Nanobody variants against a YcfA family protein

The target is a YcfA family protein from Pseudomonadota: MYRVYKRYMNSADLIRELKKAGWMEVRSRGSHHIFRHPDHGHSVTVPHPKKGLGKGLVAAIRKQAGLK

The starting nanobody, numbered sequentially along the chain like the target, is: QVQLQESGGGLVQPGGSLRLSCAASGFTVRNYPMYWVRQAPEKGLEWVSTIGKGDGDTYYKESVKGRFTVSRDNAKNTLYLQMNSLKPEDAAQYYCATMQDDPEGTVKLYRGQGTQVTVSS

Computed backbone of the complex, before any changes:
């Protein structure tokens, strides 16, 4: 029996959540897409495209973006 | 050389509508994400809406979603914000904005002088 990991989030879904909260890509460097928001003084970086992001990375990015 | 000039503000009653305009020069608005932000007296800057570069999607702060519509006329290099069903809490100085990185990694928010929206009951 193979274990199926739940709660994968691909980078496109995470980027859509960021955009819905007002974060927009200002540049990319290789697979690293850099986002800014007018209310925040820091950048958020998302590896993209990526079909599955680890839960820890997703949680860190969401916290940086003020999403919980 | 980035210059932005907002217009179209005014006084409206609750439930009224306004259309804000943002004339841009020194850059092509189609090539950058563009923002509407607002600031009420003694409050910080508040994000309202974003339109992505190119034929990019639009995004809205939850409290204005369904009432405000951002759009762009690339031929006029102009950004718009259609505001319907205005509420007293929407009263603020409205700015259009873009963000640009410099080579040293500093991000600057470029905005115009703003246009005042007043909603009186």
């Amino acid at each position: 029996m193979y274990r199926v990991y739940k709660r994968y989030m691909n980078s496109a879904d995470l980027i859509r959540e960021l955009k819905k909260a007002g974060w927009m890509e200002v540049r990319s460097r290789g697979s690293h897409h850099i986002f800014r928001h007018p209310d925040h003084g820091h950048s958020v970086t998302v590896p993209h495209p990526k079909k599955g992001l680890g839960k820890g990375l997703v949680a860190a990015i969401r916290k940086q973006a003020g999403l919980k | 050389q980035v210059q932005l000039q907002e217009s179209g503000g005014g006084l409206v009653q609750p439930g009224g509508s306004l259309r804000l305009s943002c004339a841009a020069s020194g850059f092509t608005v189609r090539n950058y994400p563009m923002y509407w932000v607002r600031q009420a007296p003694e409050k910080g800057l508040e994000w309202v809406s974003t339109i992505g570069k190119g034929d990019g999607d639009t995004y809205y702060k939850e409290s204005v979603k369904g009432r405000f519509t951002v759009s762009r006329d690339n031929a006029k290099n102009t950004l718009y914000l259609q505001m319907n069903s205005l509420k007293p809490e929407d009263a603020a100085q409205y700015y259009c904005a873009t963000m640009q990185d410099d080579p040293e990694g500093t991000v600057k928010l470029y905005r115009g002088q703003g246009t005042q929206v007043t909603v009186s009951s």

All structures and binding effects here are computed rather than measured, so they may be mistaken.

The first variant changes the binder's CDR1 with Y35->V, and predicted affinity is higher than for the starting design. The tyrosine rests against target M24 and P38, while valine reaches only M24. Nearby contacts shift too: binder M99 trades target P38 for M24, and binder T50 and Y59 let go of M24. The smaller side chain may let the surfaces settle together more comfortably around this methionine. V35 is carried forward.

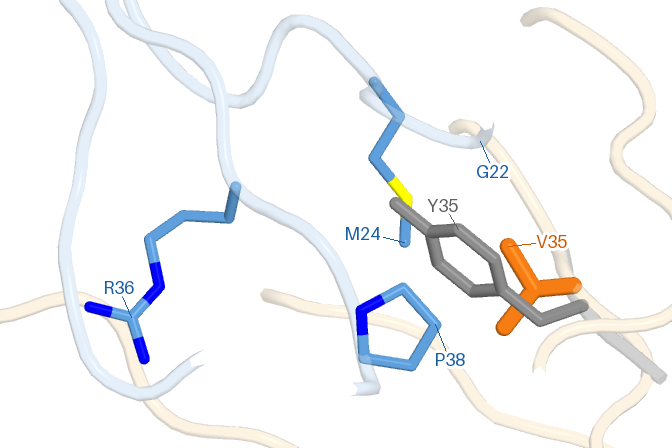
Y35->V beside target G22, M24, R36 and P38, with the old side chain in gray, the new one in orange and target residues in blue. Here and below, any dashes link polar atoms that lie close in one sampled model; a bond that most other predictions lack is treated as absent in the text.

In CDR3, M99->V underperforms the best design so far in silico. The methionine lies across target M24, V26 and R36, all on strands. With valine, the nanobody cannot be placed reliably on the target, so there are no new contacts to compare. A short, branched side chain probably cannot span that patch. The methionine is retained.

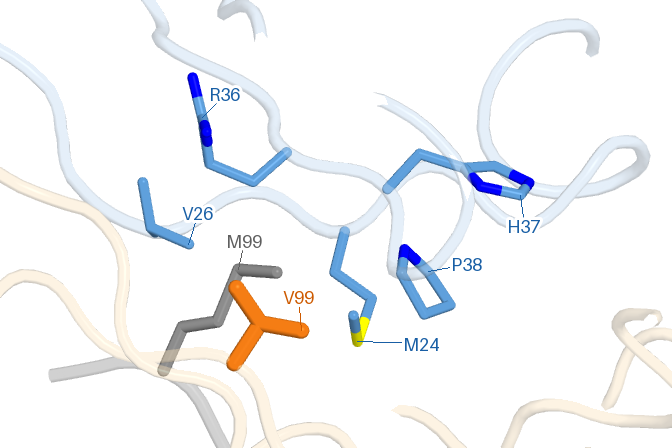
M99->V with target M24, V26, R36, H37 and P38.

The CDR2 mutation D57->E leaves predicted affinity about the same. Aspartate has no consistent partner, and the longer glutamate only grazes target R16, while binder M99 picks up target P38. The charges of glutamate and arginine match, but so glancing an encounter seems to be worth little. The mutation is not kept.

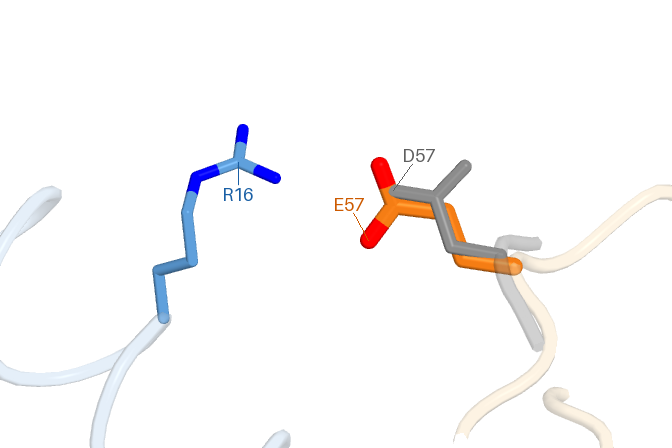
D57->E near target R16.

With T106->Y in CDR3, predicted affinity is lower. The threonine brushes target R27, whereas the tyrosine finds no lasting contact, and binder M99 again gains target P38. These small differences do not readily explain the loss. T106 stays.

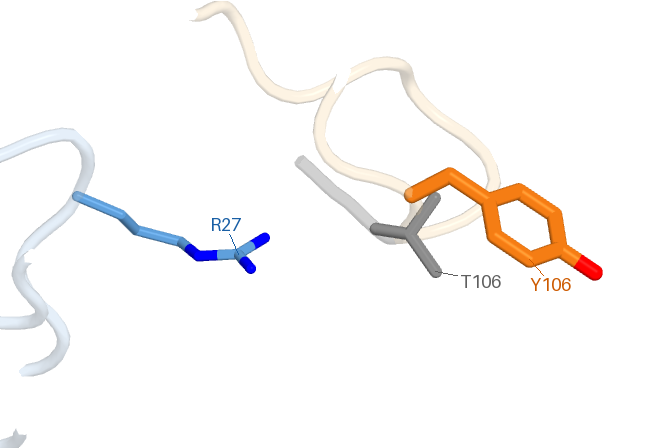
T106->Y near target R27.

Y59->P, in CDR2, underperforms in silico. The tyrosine leans on K19 and K20 in a target helix, and the proline variant yields no trustworthy bound structure. An aromatic ring makes a good surface for the hydrocarbon stems of lysines. Proline removes that surface and also constrains the backbone, and either could be responsible. The variant is dropped.

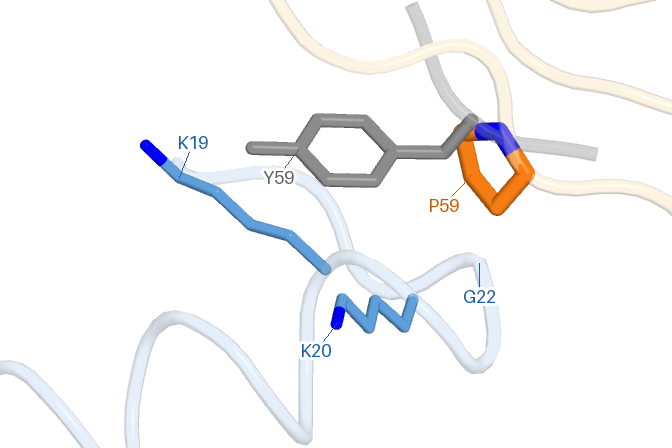
Y59->P with target K19, K20 and G22.

At the same position, Y59->Q gives lower predicted affinity than the best design so far. Once more, the model cannot settle on how the two proteins meet. Glutamine is much easier on a backbone than proline, so the likelier common cause is the loss of the ring that lies against target K19 and K20. The tyrosine remains.

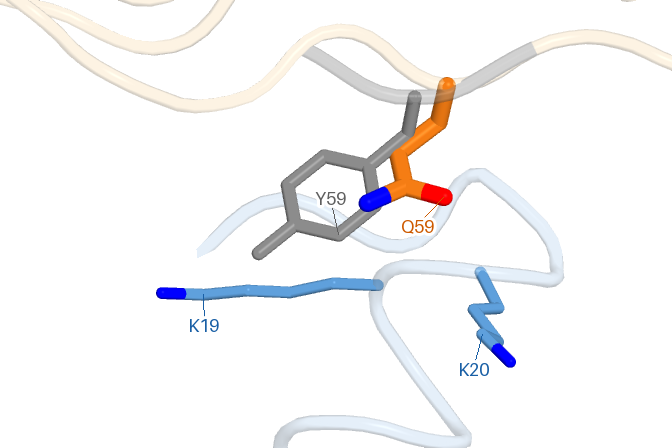
Y59->Q beside target K19 and K20.

The variant carrying V107->Q in CDR3 underperforms in silico. Valine touches target V26 and R36. Glutamine stays against R36 and adds a hydrogen bond to it, but loses V26. A polar group must give up bonds to water before it bonds to a partner, so the new interaction may not repay the lost hydrophobic contact. V107 is kept.

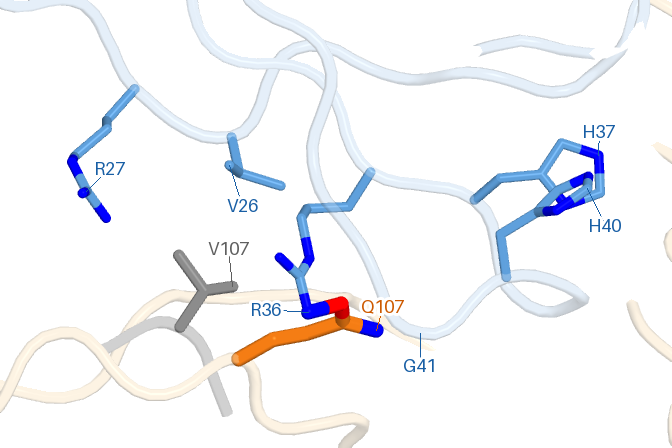
V107->Q among target V26, R27, R36, H37, H40 and G41.

G52->D changes CDR2, and predicted affinity is much higher. Glycine has no side chain and makes no stable contact here, while aspartate forms a salt bridge with target K19. Binder Y59 already lies against that lysine, so K19 now has both an aromatic neighbor and a partner for its positive charge. No other contact changes, which makes the salt bridge the likely source of the gain. This variant, with V35 and D52, becomes the best design so far.

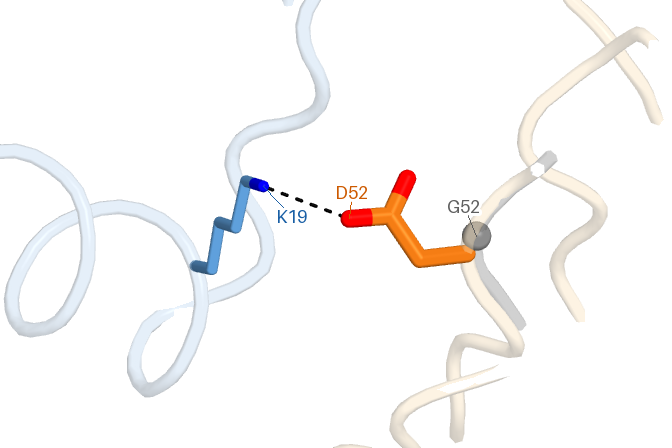
G52->D beside target K19.

Changing that residue again with D52->W makes predicted affinity much lower. Tryptophan spreads over target K19, M24 and E25, and binder W47 gains target H37, but the salt bridge is gone. Touching more of the target apparently cannot replace the charge pair, and the bulky ring may also be awkward to fit. D52 stays.

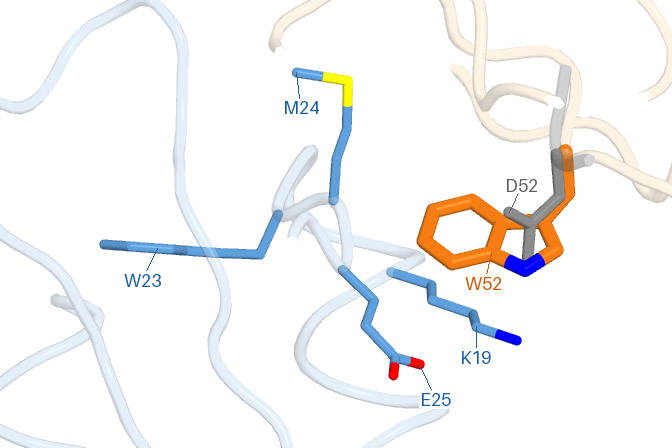
D52->W with target K19, W23, M24 and E25.

Back in CDR3, M99->F outperforms the best design so far in silico. At this stage methionine contacts target M24, V26, R36 and P38, and phenylalanine keeps them all while adding H37. Other binder residues join in: W47 meets target H37, L109 meets P38, and V107 makes a backbone hydrogen bond to R36. Together with the valine result, this suggests that the patch suits a large hydrophobic side chain, with a flat, rigid ring filling it better than a flexible chain. F99 is carried forward with V35 and D52.

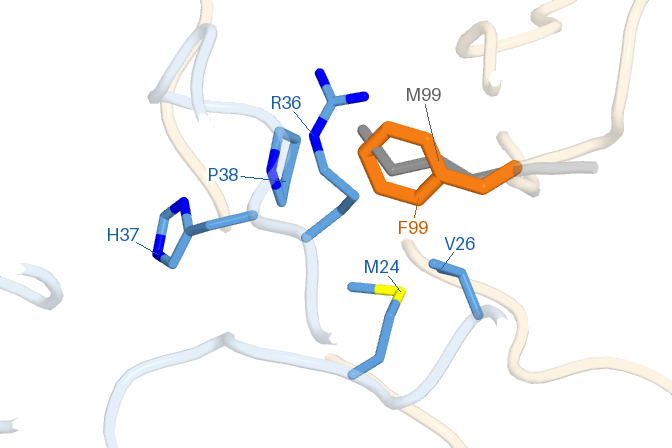
M99->F with target M24, V26, R36, H37 and P38.

T106->R, also in CDR3, makes no appreciable difference to predicted affinity. In this background neither threonine nor arginine holds a contact with the target, so the added charge presumably has nothing to act on. The mutation is left out.

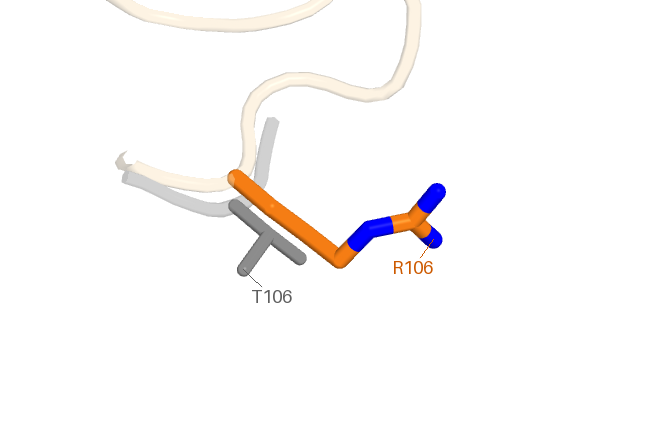
T106->R, with no target residue close enough to be drawn.

For Y59->E in CDR2, predicted affinity is lower. Glutamate sits against target K19 and K20 just as tyrosine does, but forms no salt bridge with either, despite the opposite charges. As with proline and glutamine, the missing aromatic surface is a plausible cause. A nearby lysine does not guarantee that an acid will help, and Y59 is retained.

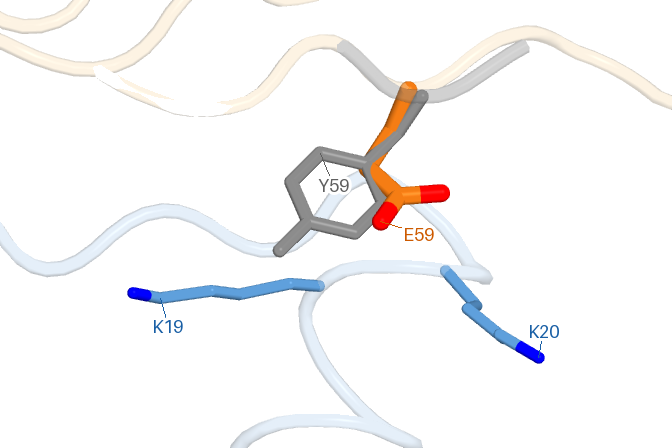
Y59->E beside target K19 and K20.

The CDR3 variant V107->I performs on a par with the best design so far in silico. Isoleucine preserves the contact with target V26 and the backbone hydrogen bond to R36, and also reaches R27. Unlike glutamine, it keeps the position hydrophobic, which may be why it is tolerated. The extra reach brings no clear benefit, so valine stays.

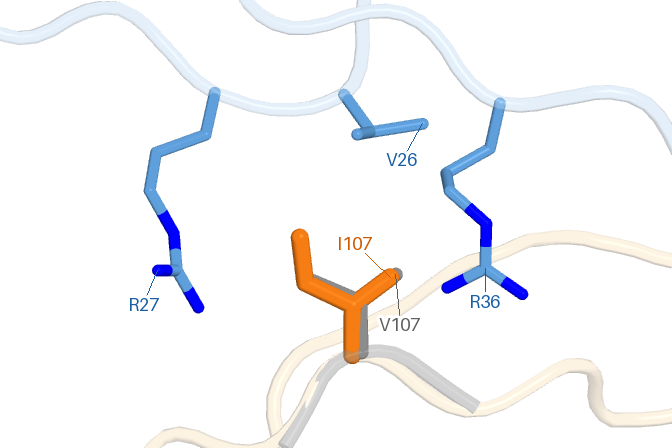
V107->I with target V26, R27 and R36.

Further along CDR3, L109->D underperforms by a wide margin in silico. Leucine rests on P38 in a target loop, whereas aspartate makes no dependable contact, and a new touch between binder V107 and target R36 does not compensate. The proline ring is nonpolar and offers a carboxylate nothing to pair with, so the penalty probably comes from replacing its hydrophobic cover with a charge. L109 remains.

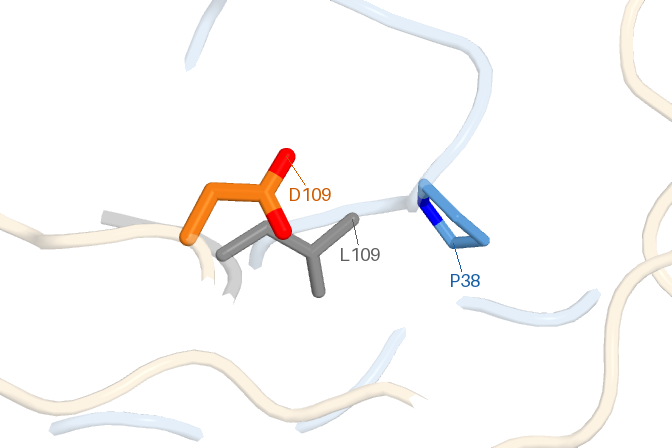
L109->D near target P38.

Predicted affinity is essentially unchanged by G54->D in CDR2. Neither residue engages the target. The same substitution at binder position 52 reaches a lysine, which suggests that the gain there depends on where the charge sits more than on making the loop negative. The glycine is kept.

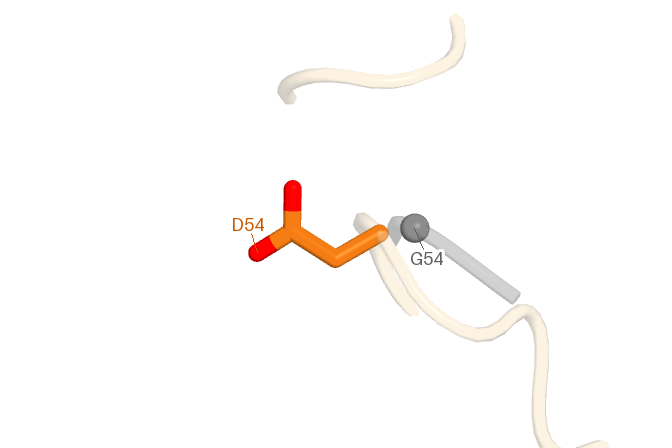
G54->D, with no target residue near enough to appear.

In CDR1, P33->F gives lower predicted affinity. Proline touches only target M24, while phenylalanine extends to K19 and E25 as well, and binder T50 regains M24. The added contacts do not account for the decline. The ring might crowd the lysine that binder D52 pairs with, or the loop might need proline's stiffness. P33 stays.

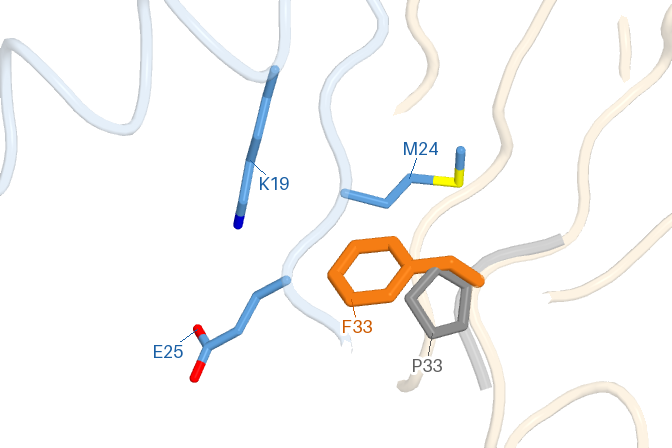
P33->F with target K19, M24 and E25.

Reversing a CDR3 charge with D101->K leaves the design about level in silico. Aspartate forms a salt bridge with target R27, whereas lysine puts a positive charge near that arginine, and binder G105 loses its backbone hydrogen bond to R27. These contacts would point to a loss, so they do not explain the result, though flexible charged side chains may be well screened by water here. The mutation is not adopted.

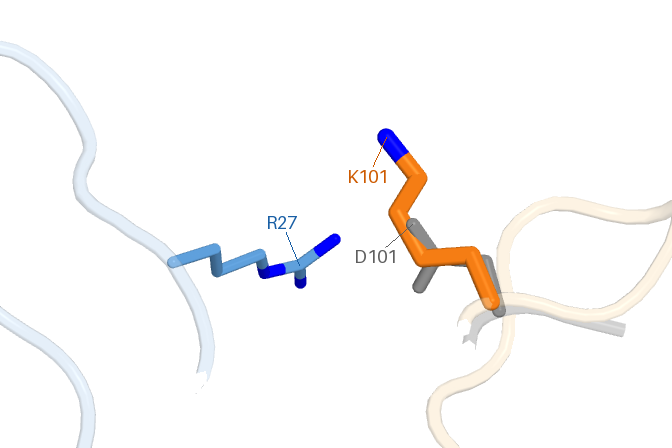
D101->K beside target R27.

The best design overall combines Y35->V, G52->D and M99->F. Its predicted affinity is much higher than that of the starting design, and its interface is modelled with confidence.

Its sequence is: QVQLQESGGGLVQPGGSLRLSCAASGFTVRNYPMVWVRQAPEKGLEWVSTIDKGDGDTYYKESVKGRFTVSRDNAKNTLYLQMNSLKPEDAAQYYCATFQDDPEGTVKLYRGQGTQVTVSS

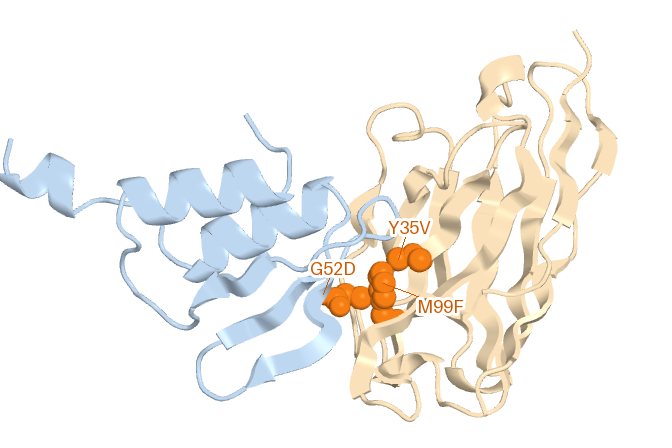
The final complex, with the target in pale blue, the binder in pale orange and the side chains that differ from the start as orange spheres.

Against this target, the predictions favor a mostly hydrophobic surface covering the strand residues M24, V26 and R36 and the loop residues H37 and P38. On the binder, that means an aromatic ring at 99, leucine at 109 against target P38, and valine or isoleucine at 107 against target V26. Beside target M24, the compact binder residues P33 and V35 do better than the aromatic alternatives tried. Binder framework residues V37 and W47 also meet target P38, and W47 makes a backbone hydrogen bond to target D39, though no variant tests their importance.

At the target helix, the predictions favor an aspartate at binder position 52 to pair with target K19, and a tyrosine at 59 to lie along target K19 and K20. Salt bridges are not all equal: the one to K19 appears to matter greatly, while the one from binder D101 to target R27 can be lost at no clear predicted cost. The mutations tried at binder positions 54, 57 and 106 offer no gain.

The changes to avoid, on these predictions, are a short side chain at 99, a bulky ring at 33, 35, 52 or 106, removal of the ring at 59, a polar side chain at 107 and, especially, an acid at 109 or tryptophan in place of D52.